The starting design was an 80-residue minibinder that sat against a metallophosphoesterase from Oceanospirillales, pairing its fourth strand with a target strand and packing its second helix alongside. All structures and changes in binding described here came from computation, not from experiment.

Target sequence: MPRASYEGYDIIGDLHGHADALKQLLDRLGYQHRQGRYQHPERQVIFLGDFIDRGPQQLEVLRIVQDMVLAGSAQAVMGNHELNALGWFFADDQGQPLRPHTDKNRQQHQAFLEEVGEGSAQHREWIEWFLTITGKLIQPWQNPA

Starting binder: MPYLTFFSNGGFKVATVELDDGITVEVYKIDDNLFRFRVTDGDSGEVLEFTVYLSTDNDVERLAVPFELALEIAERRRRR

Predicted complex (target, then binder):
């Protein structure tokens, strides 16, 4: 269960698919890896998004973040890269992607599309999870979706 | 490898911000990608610490979001 308050917070941004760096950082901050998730008895992570694009371990970053959020060890908000991923995935009423599939936009996003398998069930599942992340901290008195 | 520097109480204070509502934020730079905010509630004397990691560019402007977040957390804690 998430705690109402913590002794401190660890704000982590711009991971861009670097899961080894994330794991090393969590270890150095005193998070313990138990039952497949990182936890700290007195601290919570706040992830600022930009989990995807560029690095070689994007799905591993996403799994670590998602597991920590579900366990109450972290909160997460979207970054521009997650917002752009939503725009790439969804289309308007005329069938045009909300974010145009230009060469520039594909190049910026290609590493994620390749790792997740563009158009796969896994791709949709991560898009759906991004939709659950708010731009504000989730508080104990609110019903997080 | 910034392992040992993450837990240092050292680092250099690079800013102190005093707000109208009695909250003070001290910003310390621990390493190129690592900062600490020490937020003191002047009314209660309570101190809340934030470690801030931003992985690539150490642009000071990128601290604005973590700073606002730290204040939001401190304000909500003050109301409980």
């Amino acid at each position: 269960m998430p705690r109402a308050s913590y002794e401190g917070y660890d704000i982590i941004g711009d991971l861009h698919g670097h899961a080894d760096a994330l794991k090393q950082l969590l270890d150095r901050l005193g998070y313990q890896h138990r039952q497949g998730r990182y936890q700290h008895p007195e601290r919570q992570v706040i992830f600022l998004g930009d989990f995807i694009d560029r690095g070689p371990q994007q799905l591993e970053v996403l799994r670590i973040v998602q597991d920590m959020v579900l366990a109450g060890s972290a909160q997460a908000v979207m970054g521009n890269h997650e917002l752009n991923a939503l725009g790439w995935f969804f289309a308007d009423d005329q069938g045009q992607p909300l974010r145009p599939h230009t060469d520039k936009n594909r190049q910026q996003h290609q590493a994620f599309l390749e790792e997740v398998g563009e158009g796969s069930a896994q791709h949709r599942e991560w898009i759906e999870w991004f939709l659950t992340i708010t731009g504000k901290l989730i508080q104990p008195w609110q019903n997080p979706a | 490898m910034p392992y040992l520097t993450f837990f240092s109480n050292g680092g250099f204070k690079v800013a102190t911000v005093e707000l109208d509502d009695g909250i003070t934020v001290e910003v310390y730079k621990i390493d190129d990608n690592l900062f600490r905010f020490r937020v003191t509630d002047g009314d209660s004397g309570e101190v809340l610490e934030f470690t801030v990691y931003l992985s690539t560019d150490n642009d000071v402007e990128r601290l604005a979001v973590p700073f606002e977040l730290a204040l939001e957390i401190a304000e909500r804690r003050r109301r409980r």

Binder E49, T51 and Y53 made backbone hydrogen bonds along target Y9, I11 and G13. Helix 2 covered a hydrophobic patch including target I11, I46 and L48, while helix 1 leaned on target R28. Every substitution below is in the binder, made on the parent sequence, meaning the best design up to that point.

## Variant 1: R76->V

R76, in helix 2, hydrogen-bonded to the backbone of target L137. Replacing it with valine was predicted to impair binding, and the parent stayed. No reliable pose emerged, perhaps because valine has neither arginine's reach nor its side-chain hydrogen-bond donors.

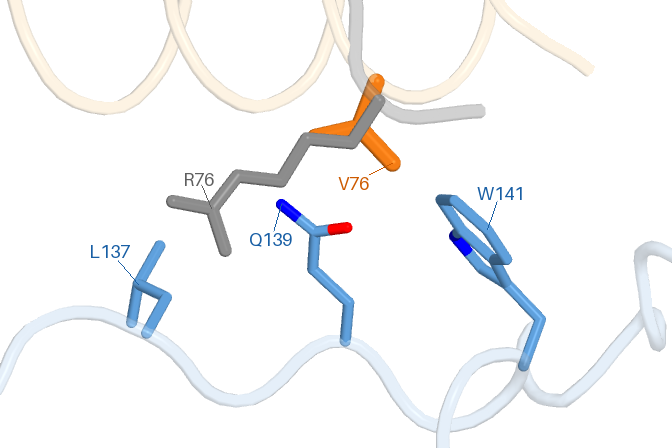
R76->V near target L137, Q139 and W141, with the old side chain gray, the new one orange and target residues blue. The close-ups each come from a single predicted structure, whose polar contacts are dashed; the discussion ignores those that don't recur across predictions.

## Variant 2: E49->A, F50->I, R77->K

On strand 4, E49 paired with the backbone of target Y9, and F50 packed against target Y9 and I11. R77, in helix 2, hydrogen-bonded to the backbone of target Y6. Together the substitutions were predicted to impair binding and were dropped. With the pose uncertain, lost aromatic packing and a weakened hydrogen bond both remained possible causes.

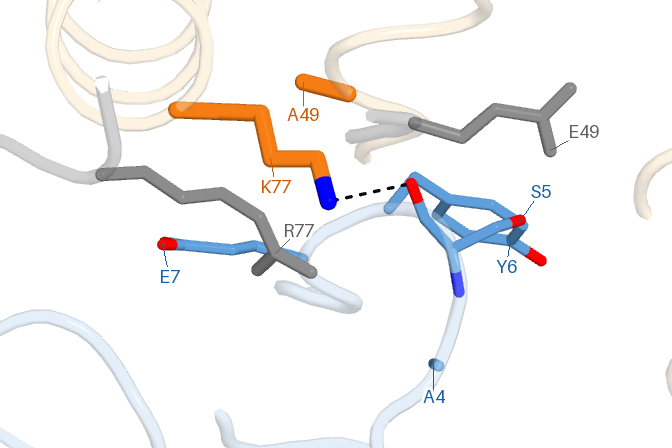
R77->K and E49->A beside target A4, S5, Y6 and E7.

## Variant 3: V52->F, R62->Y

V52 rested on target I11, and R62 in helix 2 formed a salt bridge with target D14. Predicted binding was impaired, so neither was kept. The complex could not be modelled reliably; phenylalanine may have crowded the strand, or the lost charge may have mattered.

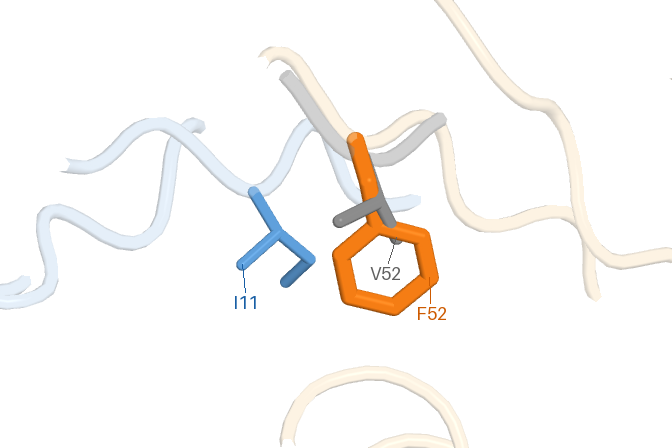
V52->F next to target I11.

## Variant 4: L48->N

Binder L48, on strand 4, packed against target Y9. Asparagine was predicted to impair binding severely and was discarded. No dependable pose remained, suggesting that a polar amide was a poor substitute for hydrocarbon against this ring.

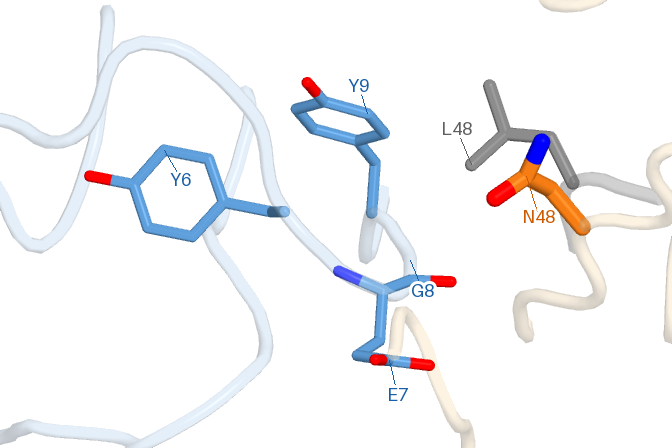
L48->N laid onto the earlier design's pose, with target Y6, E7, G8 and Y9.

## Variant 5: L71->V, R80->Q

L71 in helix 2 had no stable target contact, and the terminal R80 only grazed target S5. The pair was predicted to improve binding and became the parent sequence. Neither new residue held a target contact, and binder F50 lost its packing on target I11, so the contacts did not explain the gain.

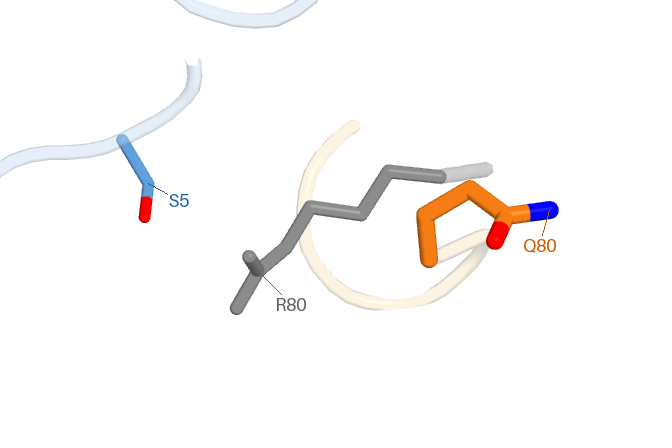
R80->Q near target S5.

## Variant 6: L69->R

L69, in helix 2, lay against target I11 and I46. Arginine here was predicted to impair binding sharply, leaving the parent unchanged. The binder had no convincing placement, probably because burying a charge among hydrophobic side chains is costly.

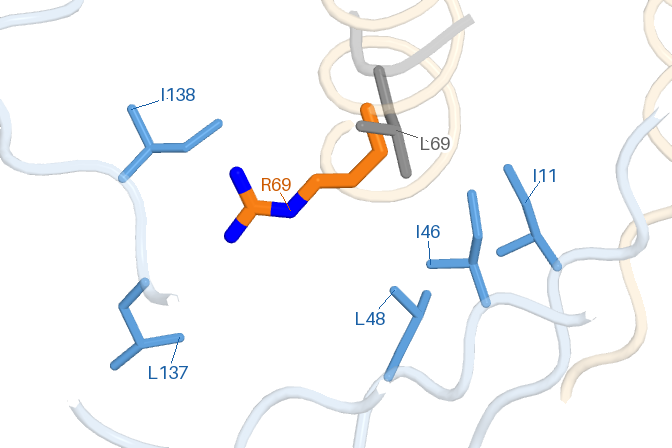
L69->R among target I11, I46, L48, L137 and I138.

## Variant 7: L69->I

The same leucine, packed on target I11 and I46, became isoleucine. This was predicted to improve binding and was carried forward. I69 kept those contacts and also reached target L137. The patch apparently wanted a hydrophobic residue, and isoleucine's branching seemed to fit it better.

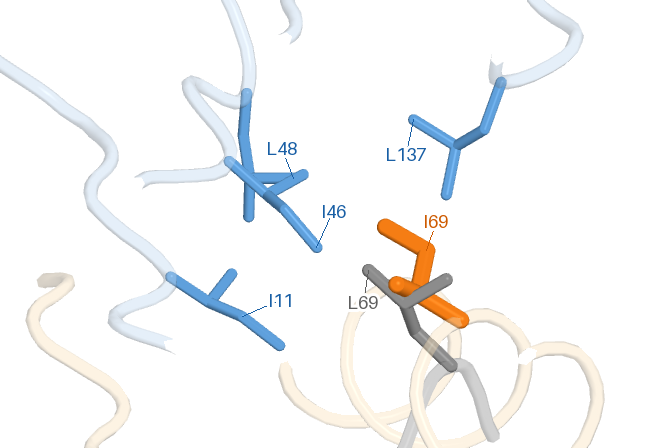
L69->I with target I11, I46, L48 and L137.

## Variant 8: L34->E, E49->P, Y53->I

L34, on strand 3, had no persistent target contact. E49 paired with target Y9, while Y53 paired with target I11 and G13 and packed on target I12 and L25. The combination was predicted to impair binding greatly and was rejected. Without a trustworthy pose, this variant alone could not identify the cause.

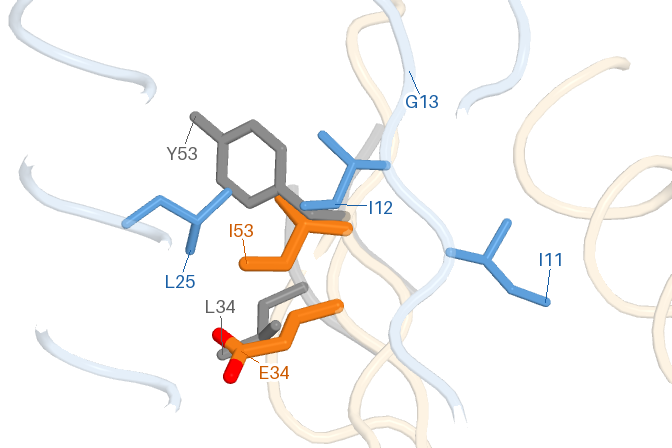
Y53->I and L34->E laid onto the earlier design's pose, with target I11, I12, G13 and L25.

## Variant 9: Y3->L, P66->G, Q80->R

Y3 in helix 1 packed on target R28, P66 in helix 2 covered target I11 and L48, and Q80 brushed target A4 and S5. A large impairment of binding was predicted, and the parent stood. The binder shifted: L3 scarcely reached target R28, G66 lost contact, and R80 met target P144. Salt bridges formed to target R28 and R43, but binder I69, I73 and R77 lost contacts. Glycine may have loosened the helix's packing, though it was not tested alone.

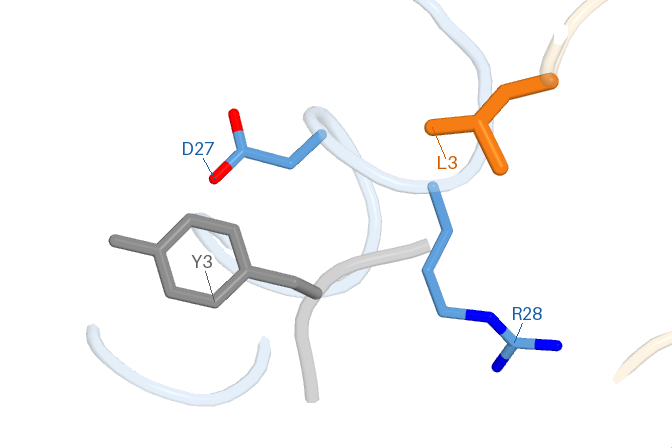
Y3->L near target D27 and R28, with the old binder laid onto the new pose.

## Variant 10: L48->I, S55->E, R62->K

Binder L48 packed on target Y9. S55, in the loop after strand 4, made a backbone hydrogen bond with target D14, R62's salt-bridge partner. These substitutions were predicted to improve binding and formed the new parent. I48 still met target Y9, and E55 kept the hydrogen bond while packing on target D14. However, like charges now sat close together and K62 made no salt bridge, so the contacts offered no clear explanation.

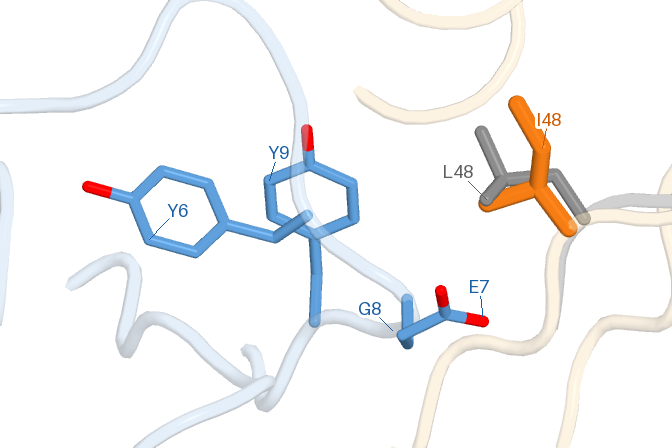
L48->I beside target Y6, E7, G8 and Y9.

## Variant 11: L34->E

L34, on strand 3 and without lasting target contact, was now changed alone. Glutamate was predicted to impair binding heavily and was not retained. No credible pose was found. The charge may have disrupted the binder's own fold, which could also account for variant 8.

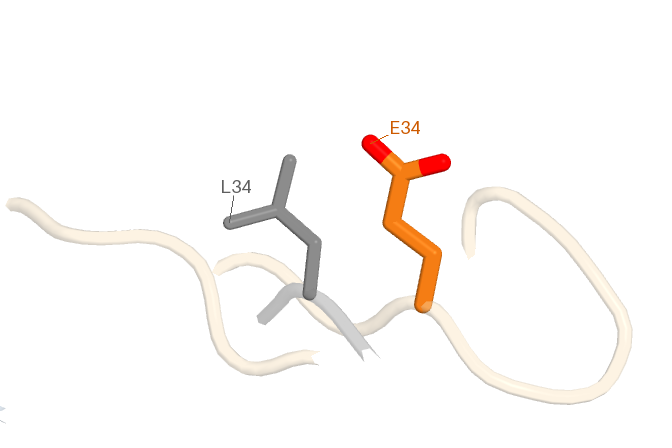
L34->E laid onto the earlier design's pose, with no target residue close enough to draw.

## Variant 12: M1->L, Y3->E, I48->L, E49->P

M1 had no regular target contact and Y3 only skimmed target R28. I48 packed on target Y9, whose backbone paired with E49. The set was predicted to improve binding and took over as parent. L1 and E3 made no stable contact, and binder L48 still met target Y9. P49 kept the backbone bond, which proline can accept through its carbonyl, and added packing on target E7 and G8. That plausibly helped, but was not isolated.

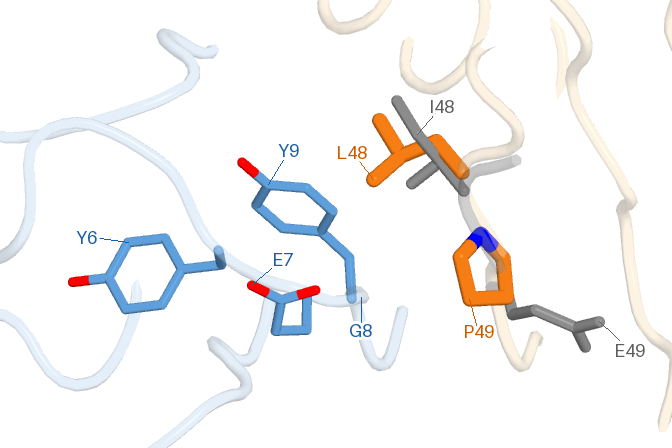
E49->P and I48->L alongside target Y6, E7, G8 and Y9.

## Variant 13: F6->E, P49->R, T51->W, Y53->V

F6 in helix 1 had no steady target contact. Besides pairing backbones, P49 packed on target E7 and G8, T51 hydrogen-bonded to target D10, and Y53 touched target L25. Binding was predicted to be much impaired, and the parent was retained. Strand pairing survived, V53 still touched target L25, and E6 grazed target R28. R49 lacked proline's packing, W51 reached target L29 but lost the D10 hydrogen bond, and binder L54 left target L48. Any of these losses could have contributed.

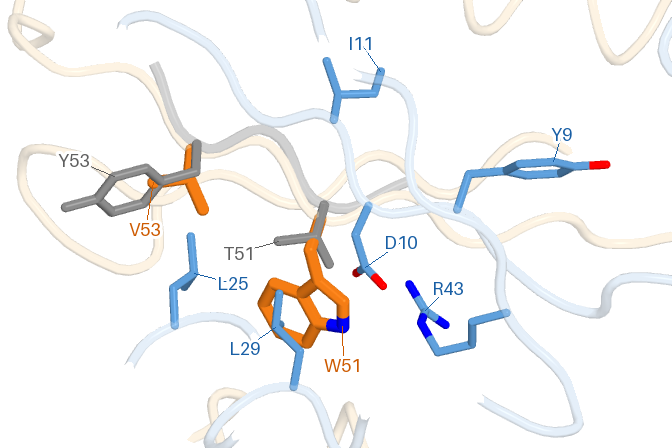
T51->W and Y53->V with target Y9, D10, I11, L25, L29 and R43.

## Variant 14: E3->N, F7->M, L48->F, F50->E

E3 and F7 in helix 1 held no target contacts. Binder L48 and F50 both packed on target Y9, with F50 again touching target I11. This variant was predicted to impair binding badly and was set aside. The pose moved, F48 lost contact, E50 only brushed target Y9 and R43, and P49 came unpaired. Salt bridges gained with target R28 and D14 apparently could not replace the hydrophobic cover on Y9.

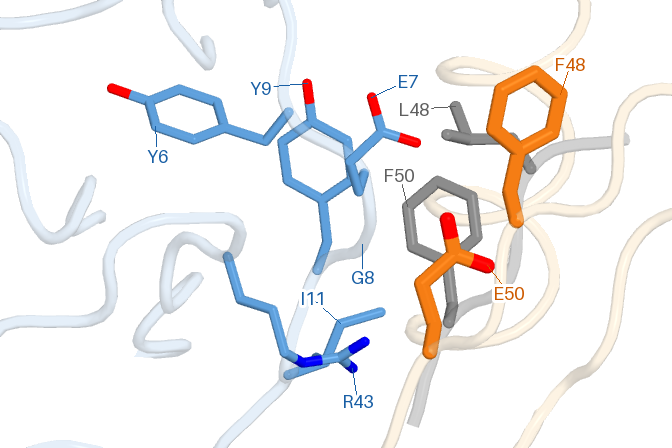
F50->E and L48->F near target Y6, E7, G8, Y9, I11 and R43.

## Variant 15: Y53->I, N58->S, E61->R

Y53 paired with target I11 and G13 and packed on target L25; loop residue N58 and helix residue E61 made no sustained contact. The prediction was impaired binding, so the parent stayed. I53 preserved those contacts, but binder L54 lost target G13 and L48, and E55 lost its bond to target D14. A disturbed loop was one possible explanation.

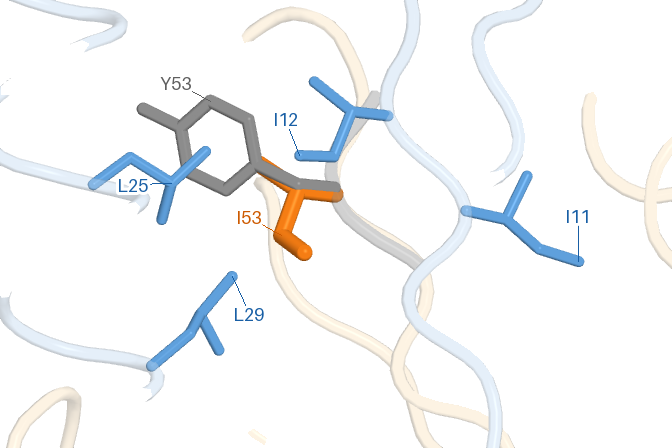
Y53->I with target I11, I12, L25 and L29.

## Variant 16: E3->F, N9->D, T51->S, E55->S

E3 and loop residue N9 had no consistent target contact. T51 hydrogen-bonded to target D10, and E55 made a backbone bond with target D14. The group was predicted to impair binding and was dropped. S55 added a hydrogen bond to target D14, K62 formed a salt bridge there, and Y53 gained packing. Yet S51 lost the D10 bond and binder L54 lost its packing, which perhaps mattered more.

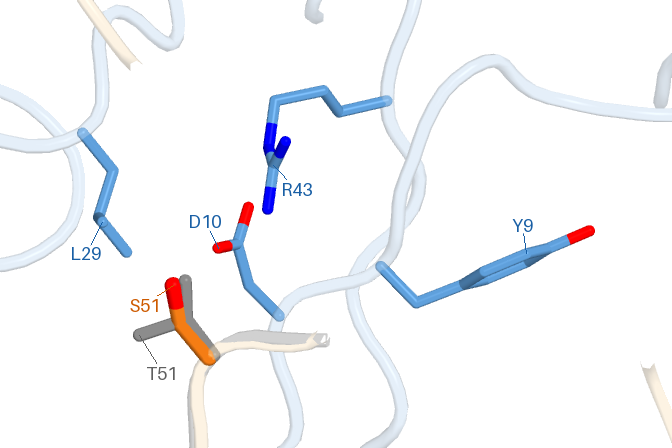
T51->S near target Y9, D10, L29 and R43.

## Variant 17: Y53->I, L54->V

Y53 paired with the target strand and touched target L25, while loop residue L54 packed on target G13 and L48. Predicted binding was essentially unchanged, and the parent was kept. I53 maintained the contacts, so the aromatic ring seemed dispensable. The shorter V54 only grazed its neighbours, possibly offset by binder I69 and I73 gaining packing on target L137 and I46, respectively.

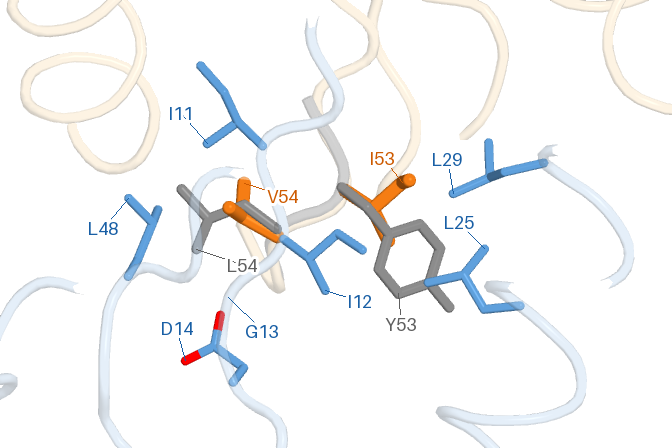
Y53->I and L54->V with target I11, I12, G13, D14, L25, L29 and L48.

## Variant 18: R77->I

R77 hydrogen-bonded to the backbone of target Y6. Isoleucine was predicted to impair binding markedly and was rejected. No pose could be trusted, suggesting that arginine's long, hydrogen-bonding side chain anchored this end of helix 2.

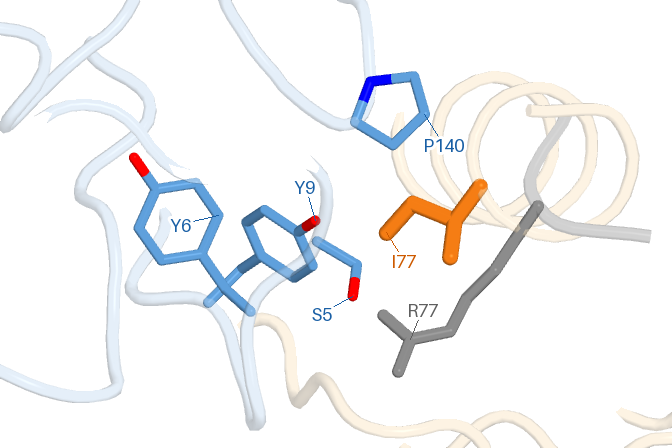
R77->I laid onto the earlier design's pose, with target S5, Y6, Y9 and P140.

## Variant 19: L1->M, E3->N, Y53->I, R77->Y

L1 and E3 had no stable target contact, Y53 paired with the target strand, and R77 bonded to target Y6. Together these were predicted to impair binding strongly, and none was kept. The placement was again uncertain. Losing R77 was the likeliest cause, given variants 17 and 18.

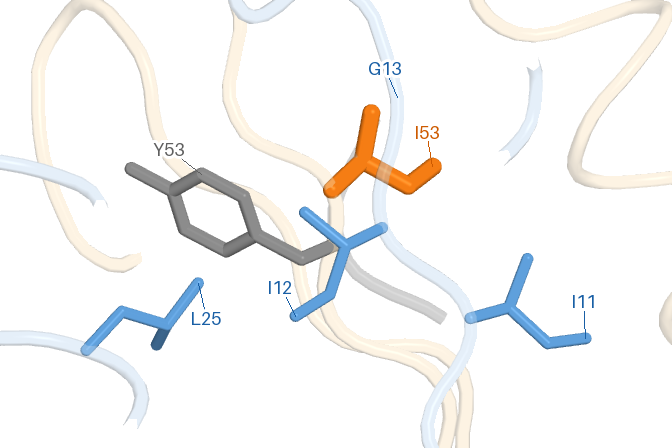
Y53->I beside target I11, I12, G13 and L25.

## The final design

Variant 12 was the best overall, with a confidently modelled interface and far better predicted binding than the start. It carried M1->L, Y3->E, E49->P, S55->E, R62->K, L69->I, L71->V and R80->Q.

Final binder: LPELTFFSNGGFKVATVELDDGITVEVYKIDDNLFRFRVTDGDSGEVLPFTVYLETDNDVEKLAVPFEIAVEIAERRRRQ

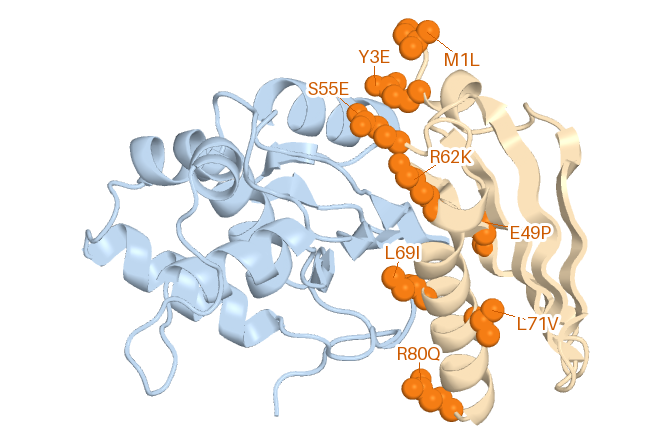
The final complex, with the target pale blue, the binder pale orange and side chains that differ from the start as orange spheres.

The predictions favored a binder strand paired with target Y9, I11 and G13 and backed by hydrophobic packing. On the binder, that meant leucine or isoleucine at 48, proline at 49, phenylalanine at 50, valine at 52, and threonine at 51 to hydrogen-bond with target D10, although most of these were only changed in combination. Position 53 accepted tyrosine or isoleucine.

In helix 2, they favored isoleucine at 69 against target I11 and I46, flanked by binder P66 and I73, with arginines at 76 and 77 reaching target L137 and Y6. Steady helix 1 contacts and a salt bridge to target D14 appeared unnecessary. The substitutions to avoid were a polar residue at binder 48, a charge at 69, loss of either arginine, and glutamate at 34, even though that position made no steady contact with the target.